The target was a PqqD family protein from Chloroflexota.

Target sequence: MTQNAMFSGLVIDERGNAVEVSQVGDRACYVVNDDGFHRHIDAEMVDRQVLRFMRGQVEGQRDLAVTSMLDMLGQDDIFTKAAIESSIDNMEDAVGNPIPQDALQWLGMLGFQIVINEQGEVQEINLPAGGIEEE

Starting binder sequence: SKKEILKRFKKIMKKLIDSTEDEKIKKVYKMAAKIGANMLKDFFKEYEDEEDEEFKLKALLQLFLIILSIIQRRVLQVLKNQ

Computed backbone of the complex, before any changes:
Amino acid sequence: MTQNAMFSGLVIDERGNAVEVSQVGDRACYVVNDDGFHRHIDAEMVDRQVLRFMRGQVEGQRDLAVTSMLDMLGQDDIFTKAAIESSIDNMEDAVGNPIPQDALQWLGMLGFQIVINEQGEVQEINLPAGGIEEE
Amino acid sequence: SKKEILKRFKKIMKKLIDSTEDEKIKKVYKMAAKIGANMLKDFFKEYEDEEDEEFKLKALLQLFLIILSIIQRRVLQVLKNQ
Repeated sequence: MTQNAMFSGLVIDERGNAVEVSQVGDRACYVVNDDGFHRHIDAEMVDRQVLRFMRGQVEGQRDLAVTSMLDMLGQDDIFTKAAIESSIDNMEDAVGNPIPQDALQWLGMLGFQIVINEQGEVQEINLPAGGIEEE
Repeated sequence: SKKEILKRFKKIMKKLIDSTEDEKIKKVYKMAAKIGANMLKDFFKEYEDEEDEEFKLKALLQLFLIILSIIQRRVLQVLKNQ
């Protein structure tokens, strides 16, 4: 089974250099340049940290998220609510599922940016204020 | 139906825009509405041929959760700077 890197093009190292994706066997890796050495970081490791962060953001407004998703789907039954809550609780299970390319481009236009170190630990997740100027 | 989902998403975002008097938070919701609508359109185009309805629903919920996480992060940034 081929695992995809979810946030290709949105990851940088601590020096601000773009982190590229490479395929190693059946797994995607983020490639960090550590003073000339190319360290291959399992994409699952990085992507899980990002999804955990995103779950934390949703948890801060869980009732709004659940209500909004029920409203968006046009449903209000207990089974649909349970599926939504399971999706929030298990958000990290999305690891390896590709995000649509146009969505990745728009996240990049917002300034969404993931900073990792040479060990693959997420140091920052950036959303610069006013990434899109007025108009 | 994808048309109805997009329509309801836009309605939800309009409610959020109208729920605040803070112009900076309104800008966040307005930008999220535009970007989220385009992301949903691209999602439906990309998954047009996918036959597994359970998989499509899961992917749709994941996309929406990503959108909501970004909105929440930006709102918190605005509130913290006030």

All structures and binding effects described here are computational predictions rather than laboratory measurements.

## Variant 1: Arg74→Val

Computed against the starting design, Arg74→Val was strongly negative for binding. On the binder's third helix, Arg74 had rested against target Leu127 and hydrogen-bonded to the backbone of Pro128. With valine, no reliable bound arrangement emerged. A short, branched side chain probably could not reach this target loop, and it offered no hydrogen-bond donor. The starting sequence remained the working design.

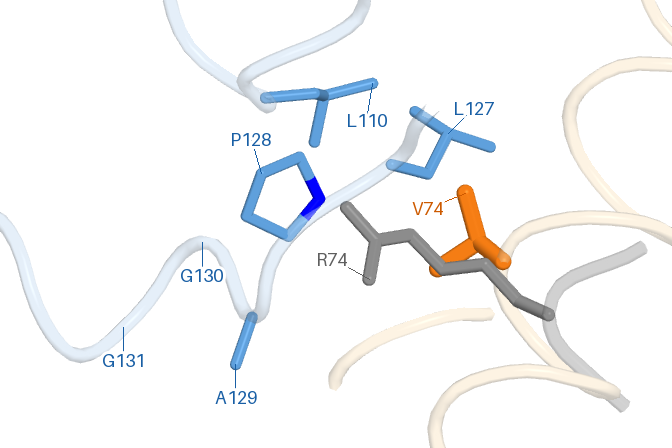
Arg74→Val near target Leu110, Leu127 and Pro128, with the old side chain gray, the new one orange and target residues blue. Only one of the repeated predictions is pictured each time, with dashes for its possible hydrogen bonds; only those that persist from model to model count as bonds in the text.

## Variant 2: Arg74→Met

When Arg74→Met was introduced, predicted binding held about steady. Methionine gave up arginine's contacts with target Leu127 and Pro128 but settled against Leu110. Binder Gln77 also lost its hydrogen bond to the Leu127 backbone. Taken with the valine result, this suggested that a long, flexible side chain mattered more here than positive charge. The working design kept arginine.

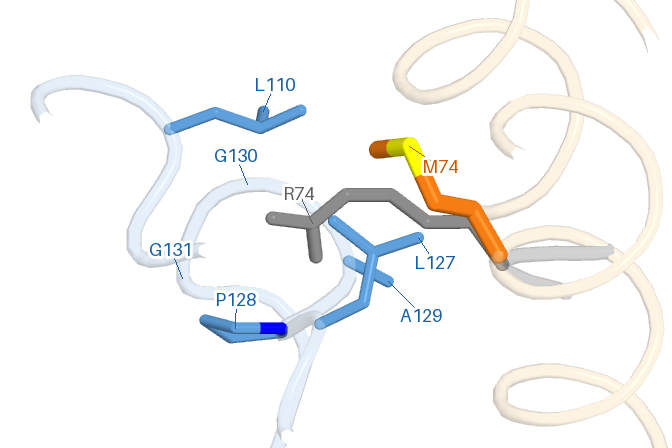
Arg74→Met beside target Leu110 and the loop from Leu127 to Gly131.

## Variant 3: Glu46→Tyr

The Glu46→Tyr variant was predicted to bind the target better. Both side chains, on the second helix, touched target Pro100, but an aromatic ring is a more natural partner for proline. Binder Asp42 no longer sat close to the like-charged target Asp102 and met Ala103 instead, while binder Met39 and Phe43 gained contacts with Leu104 and Pro100, respectively. Better packing and less repulsion may both have helped. This became the working design.

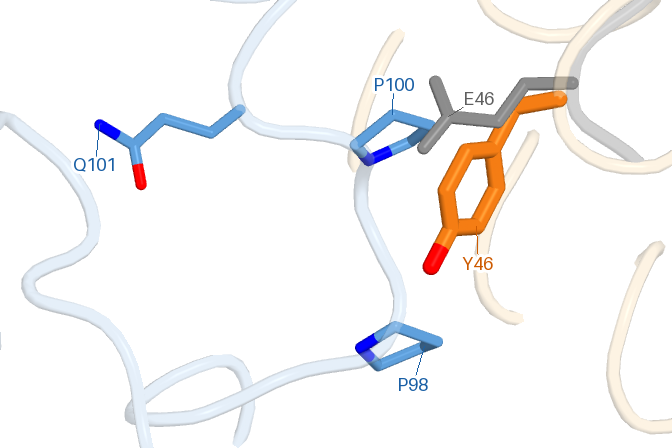
Glu46→Tyr with target Pro98, Pro100 and Gln101.

## Variant 4: Leu60→Asn

Leu60→Asn gave a far looser predicted binder than the working design. Leu60, on the third helix, had only grazed target Leu73, yet the variant could not be placed on the target with any confidence. So marginal a contact did not explain the loss. Asparagine is polar and a poor helix former, so it may have unsettled the binder itself. Leucine was retained.

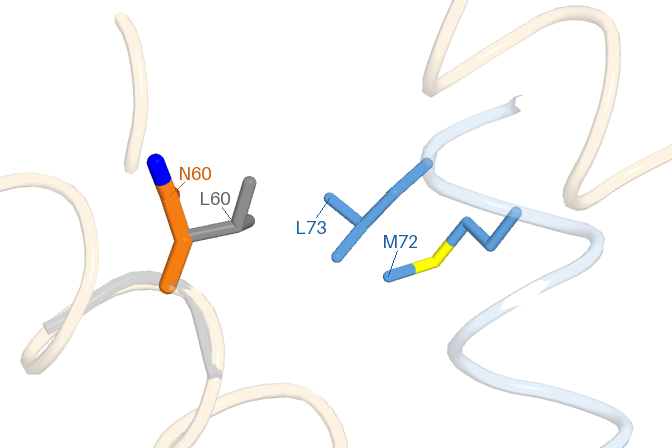
Leu60→Asn near target Met72 and Leu73.

## Variant 5: Phe55→Trp

Between the working design and the Phe55→Trp variant, the better predicted binder was the working design. Phe55, on the third helix, had lain against target Pro98, whereas tryptophan contacted Asn97. Binder Tyr47 lost its packing against Pro98 as well. The larger ring seemed to disturb the fit around this proline, and the mutation was dropped.

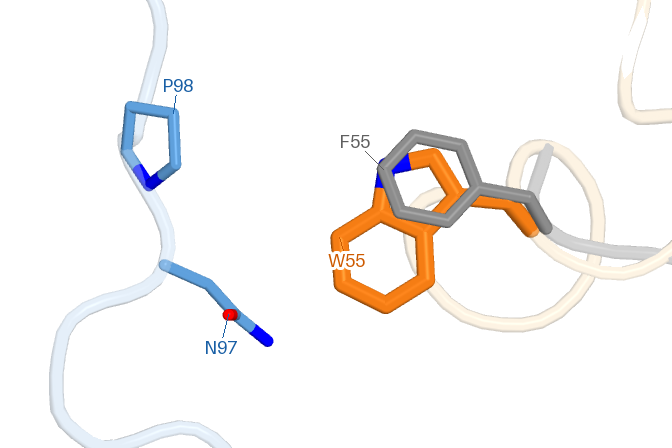
Phe55→Trp beside target Asn97 and Pro98.

## Variant 6: Ala59→Arg

Ala59→Arg was computed to be negative for binding. One helical turn from Phe55, the small alanine had also touched target Pro98, and arginine likewise turned to Asn97. Binder Asp42 was again close to target Asp102, and binder Met39 and Phe43 lost their contacts with Leu104 and Pro100. A long, charged side chain probably crowded the loop and displaced the second helix. Alanine stayed.

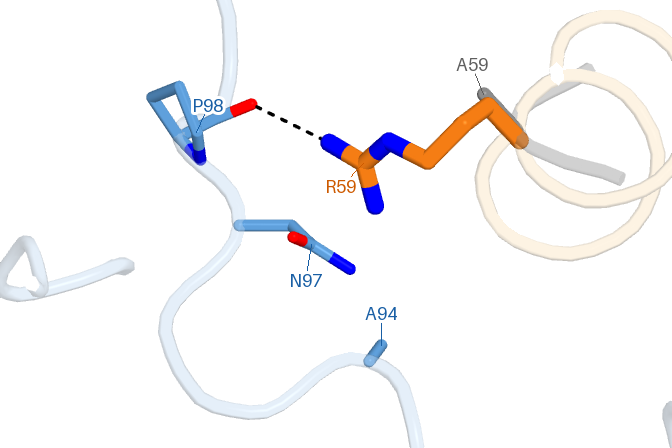
Ala59→Arg with target Ala94, Asn97 and Pro98.

## Variant 7: Tyr47→Leu

With Tyr47→Leu in the working design, modelled binding declined sharply. Tyr47, on the second helix, had hydrogen-bonded to the backbone of target Pro98 and nestled against Pro98 and Pro100. Leucine, with neither ring nor hydroxyl, made no lasting contact. Binder Phe55 also came away from Pro98, and binder Asp42 approached target Asp102. The tyrosine appeared to anchor this region and was kept.

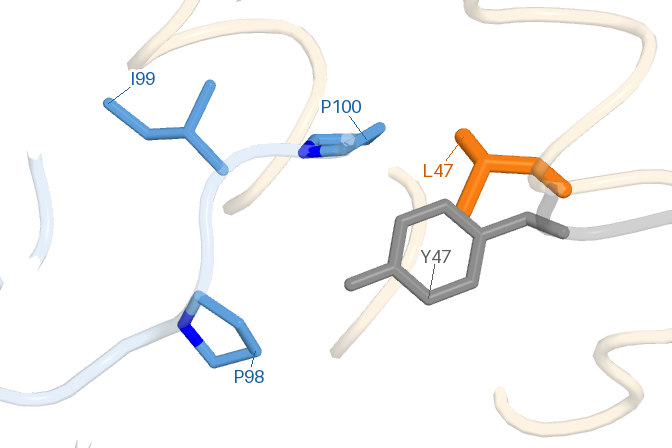
Tyr47→Leu next to target Pro98, Ile99 and Pro100.

## Variant 8: Asn38→Asp

The Asn38→Asp variant bound much worse in the prediction. Either residue touched target Trp106 from the second helix, so the change was mainly one of charge. Binder Met39 lost target Leu104 and Leu107, while binder Asp42 shifted from Ala103 toward Asp102. An added negative charge, one turn from Asp42 and near an acidic target residue, was plausibly unwelcome. The mutation was not carried forward.

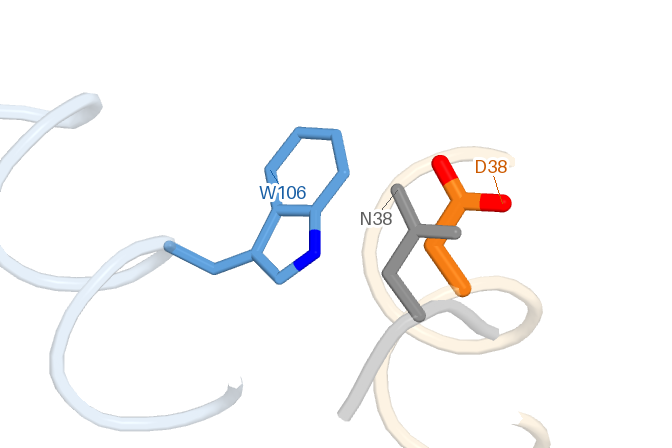
Asn38→Asp beside target Trp106.

## Variant 9: Ile12→Val

Ile12→Val produced a tighter predicted binder than the working design. On the first helix, valine reached the same target residues as isoleucine: Ser68, Asp71 and Met72. Elsewhere, binder Phe43 and Tyr47 lost contact with target Pro100. The contacts did not account for the gain, though the smaller side chain may have fitted more comfortably against the target helix. Val12 joined Tyr46 in the working design.

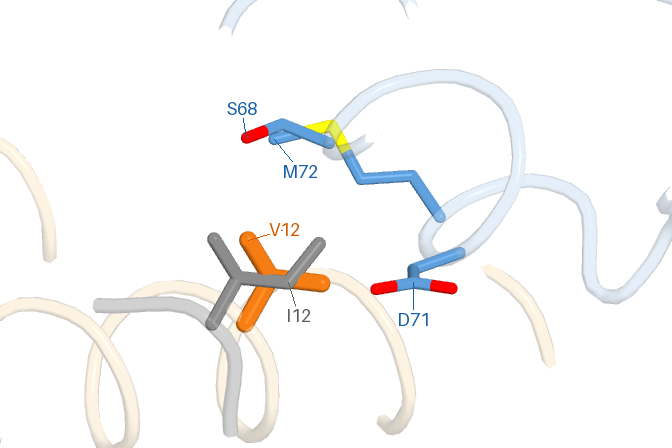
Ile12→Val with target Ser68, Asp71 and Met72.

## Variant 10: Ile66→Val

Neither the working design nor the Ile66→Val variant was clearly the better predicted binder. Ile66, in the middle of the third helix, had touched target Met54 and Leu104, and valine kept only Met54. Binder Phe43 and Tyr47 regained target Pro100, perhaps offsetting that loss. The site seemed to tolerate a slightly smaller hydrophobic residue, but isoleucine was retained.

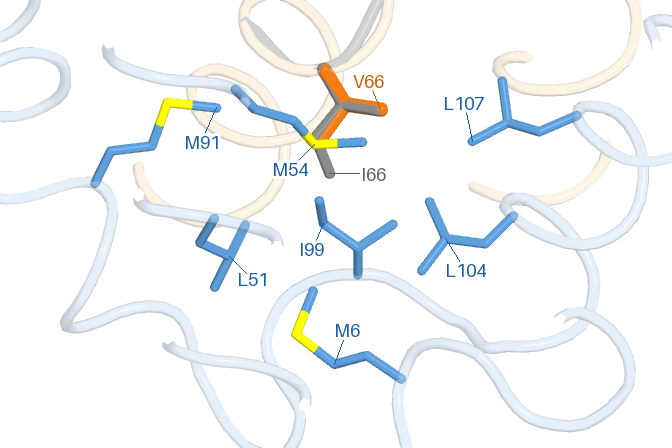
Ile66→Val among target residues including Met54, Met91, Ile99 and Leu104.

## Variant 11: Arg73→Leu

The computed effect of Arg73→Leu on binding was essentially flat. Arg73, on the third helix, had lain against target Phe53, Gln57 and Leu127. Leucine kept the hydrophobic partners and lost Gln57, while binder Ile70 slipped off Leu127. Arginine had probably been contributing mostly through its nonpolar stem, which leucine could imitate. The working design was unchanged.

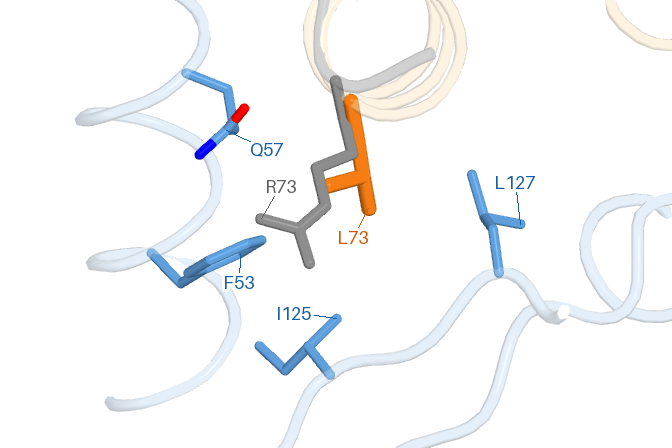
Arg73→Leu with target Phe53, Gln57, Ile125 and Leu127.

## Variant 12: Arg8→Glu

Introducing Arg8→Glu caused a steep fall in predicted binding. From the first helix, arginine had stretched across target Met72, Leu73 and Gly74, whereas glutamate reached only Met72. Farther away, binder Tyr47 and Ala59 stopped packing against target Pro98, and binder Leu63 lost Ile99. Shorter reach and a negative charge near target Asp71 were both possible causes. Arginine stayed.

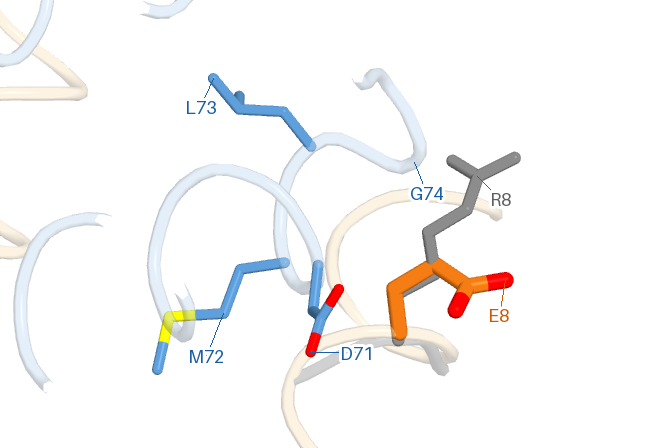
Arg8→Glu beside target Asp71, Met72, Leu73 and Gly74.

## Variant 13: Asp42→Pro

The Asp42→Pro variant was expected to bind worse. In the working design, Asp42 touched target Ala103 and hydrogen-bonded to Trp106. Proline contacted Asp102 and Ala103 but lost that bond, and binder Met39 let go of target Leu104 and Trp106. Any benefit from removing the charge was apparently outweighed by the missing bond or by distortion of the second helix. Aspartate was kept.

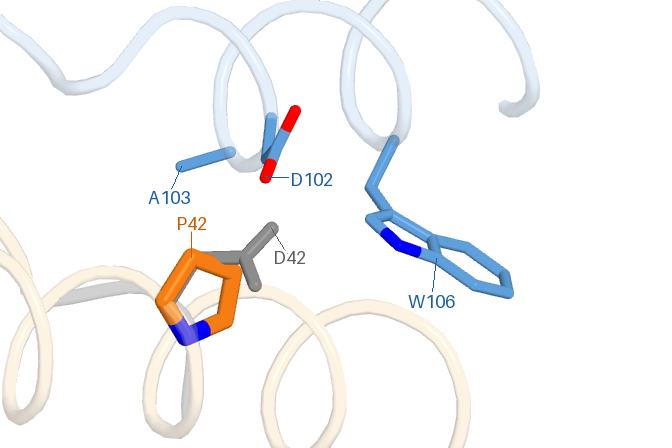
Asp42→Pro with target Asp102, Ala103 and Trp106.

## Variant 14: Phe64→Leu

Phe64→Leu gave about as tight a predicted binder as the working design. Phe64, on the third helix, had covered target Met69, Met72 and Leu73. Leucine held the methionines but not Leu73, which binder Leu57 also lost. Hydrophobic bulk against the methionines seemed sufficient without an aromatic ring. With nothing gained, phenylalanine remained.

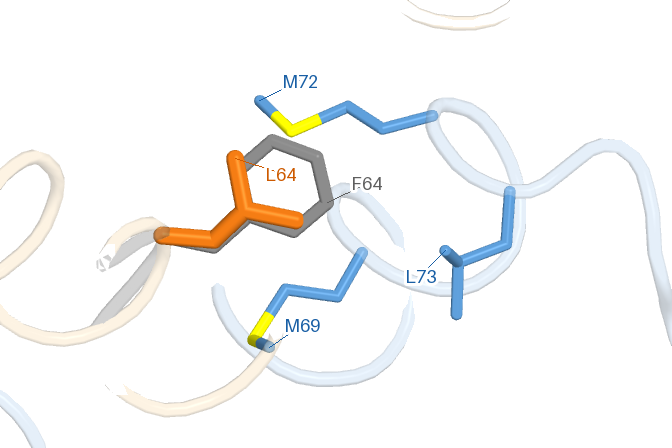
Phe64→Leu near target Met69, Met72 and Leu73.

## Variant 15: Leu65→Val

The predictions favored neither the working design nor the Leu65→Val variant. From the third helix, Leu65 had reached into a pocket of target Val58, Met69, Ser87, Ile88 and Met91. Valine fell short of Val58 and Ser87, but binder Ile66 picked up Met91 and binder Leu61 picked up Leu73. These neighbors may have compensated for the smaller side chain. The mutation was not adopted.

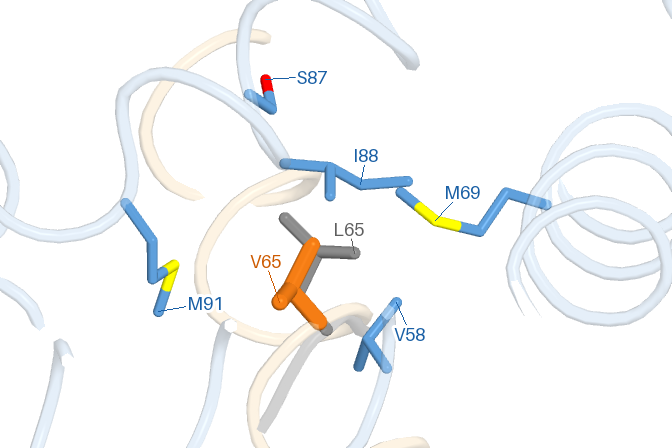
Leu65→Val among target Val58, Met69, Ser87, Ile88 and Met91.

## Variant 16: Gln62→Asn

Computed against the working design, Gln62→Asn made little difference to binding. Glutamine, on the third helix, had touched target Ala94 and Ile99, and the shorter amide reached only Ala94. Binder Tyr47 and Ala59 also lost their packing against target Pro98, showing that such losses did not always carry a predicted cost. The extra length seemed dispensable, though glutamine was retained.

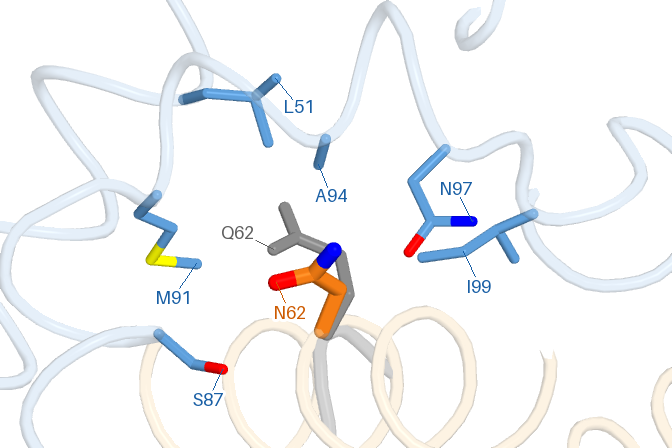
Gln62→Asn with target residues including Met91, Ala94, Asn97 and Ile99.

## Variant 17: Leu63→Pro

When Leu63→Pro was introduced, predicted binding dropped greatly. Leucine had rested on target Ile99, while proline made no consistent contact. The effects reached the other helices: binder Val12 lost target Met72, binder Met39 lost Leu104, and binder Asp42 moved back toward Asp102. Proline lacks the backbone hydrogen-bond donor that a helix needs, and it probably bent the third helix. The mutation was discarded.

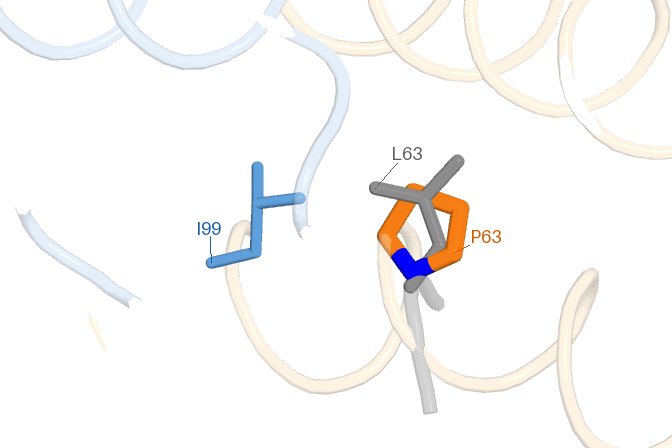
Leu63→Pro beside target Ile99.

## The final design

The best design overall was Ile12→Val/Glu46→Tyr. It was predicted to bind far better than the starting design, with a confidently modelled interface.

Final binder sequence: SKKEILKRFKKVMKKLIDSTEDEKIKKVYKMAAKIGANMLKDFFKYYEDEEDEEFKLKALLQLFLIILSIIQRRVLQVLKNQ

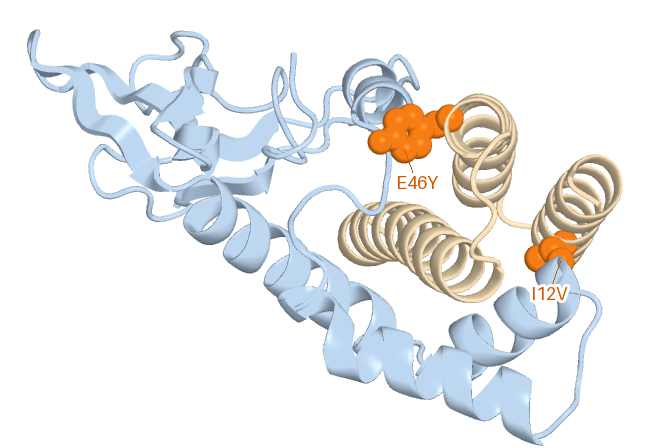
The whole final complex, with the target pale blue, the binder pale orange and the changed side chains, Val12 and Tyr46, as orange spheres.

## What the predictions favored

The predictions favored an unbroken, largely hydrophobic third helix at the center of the interface. Binder Leu61, Phe64, Leu65, Ile66, Leu68 and Ile70 covered a surface rich in target methionines, including Met54, Met69 and Met91, while Leu63 met Ile99. Smaller hydrophobic residues at 64, 65 and 66 were each tolerated without gain, as was leucine at 73. Position 74 appeared to need length, with arginine or methionine serving and valine falling far behind.

At the target's Pro98–Pro100 loop, the preferred binder residues were tyrosines at 46 and 47, phenylalanine at 55 and a small alanine at 59. Around target Trp106, the final model placed hydrophobic Ile35 and Met39, neutral Asn38 and the hydrogen-bonding Asp42. On the first helix, the predictions favored the long Arg8 and compact Val12 against target Met72, with binder Lys15 forming a salt bridge to target Asp71.

The changes to avoid, by these predictions, were negative charge at 8 or 38, extra bulk at 55 or 59, leucine in place of Tyr47, proline at 42 or 63, and polar asparagine at 60, even though that position hardly met the target.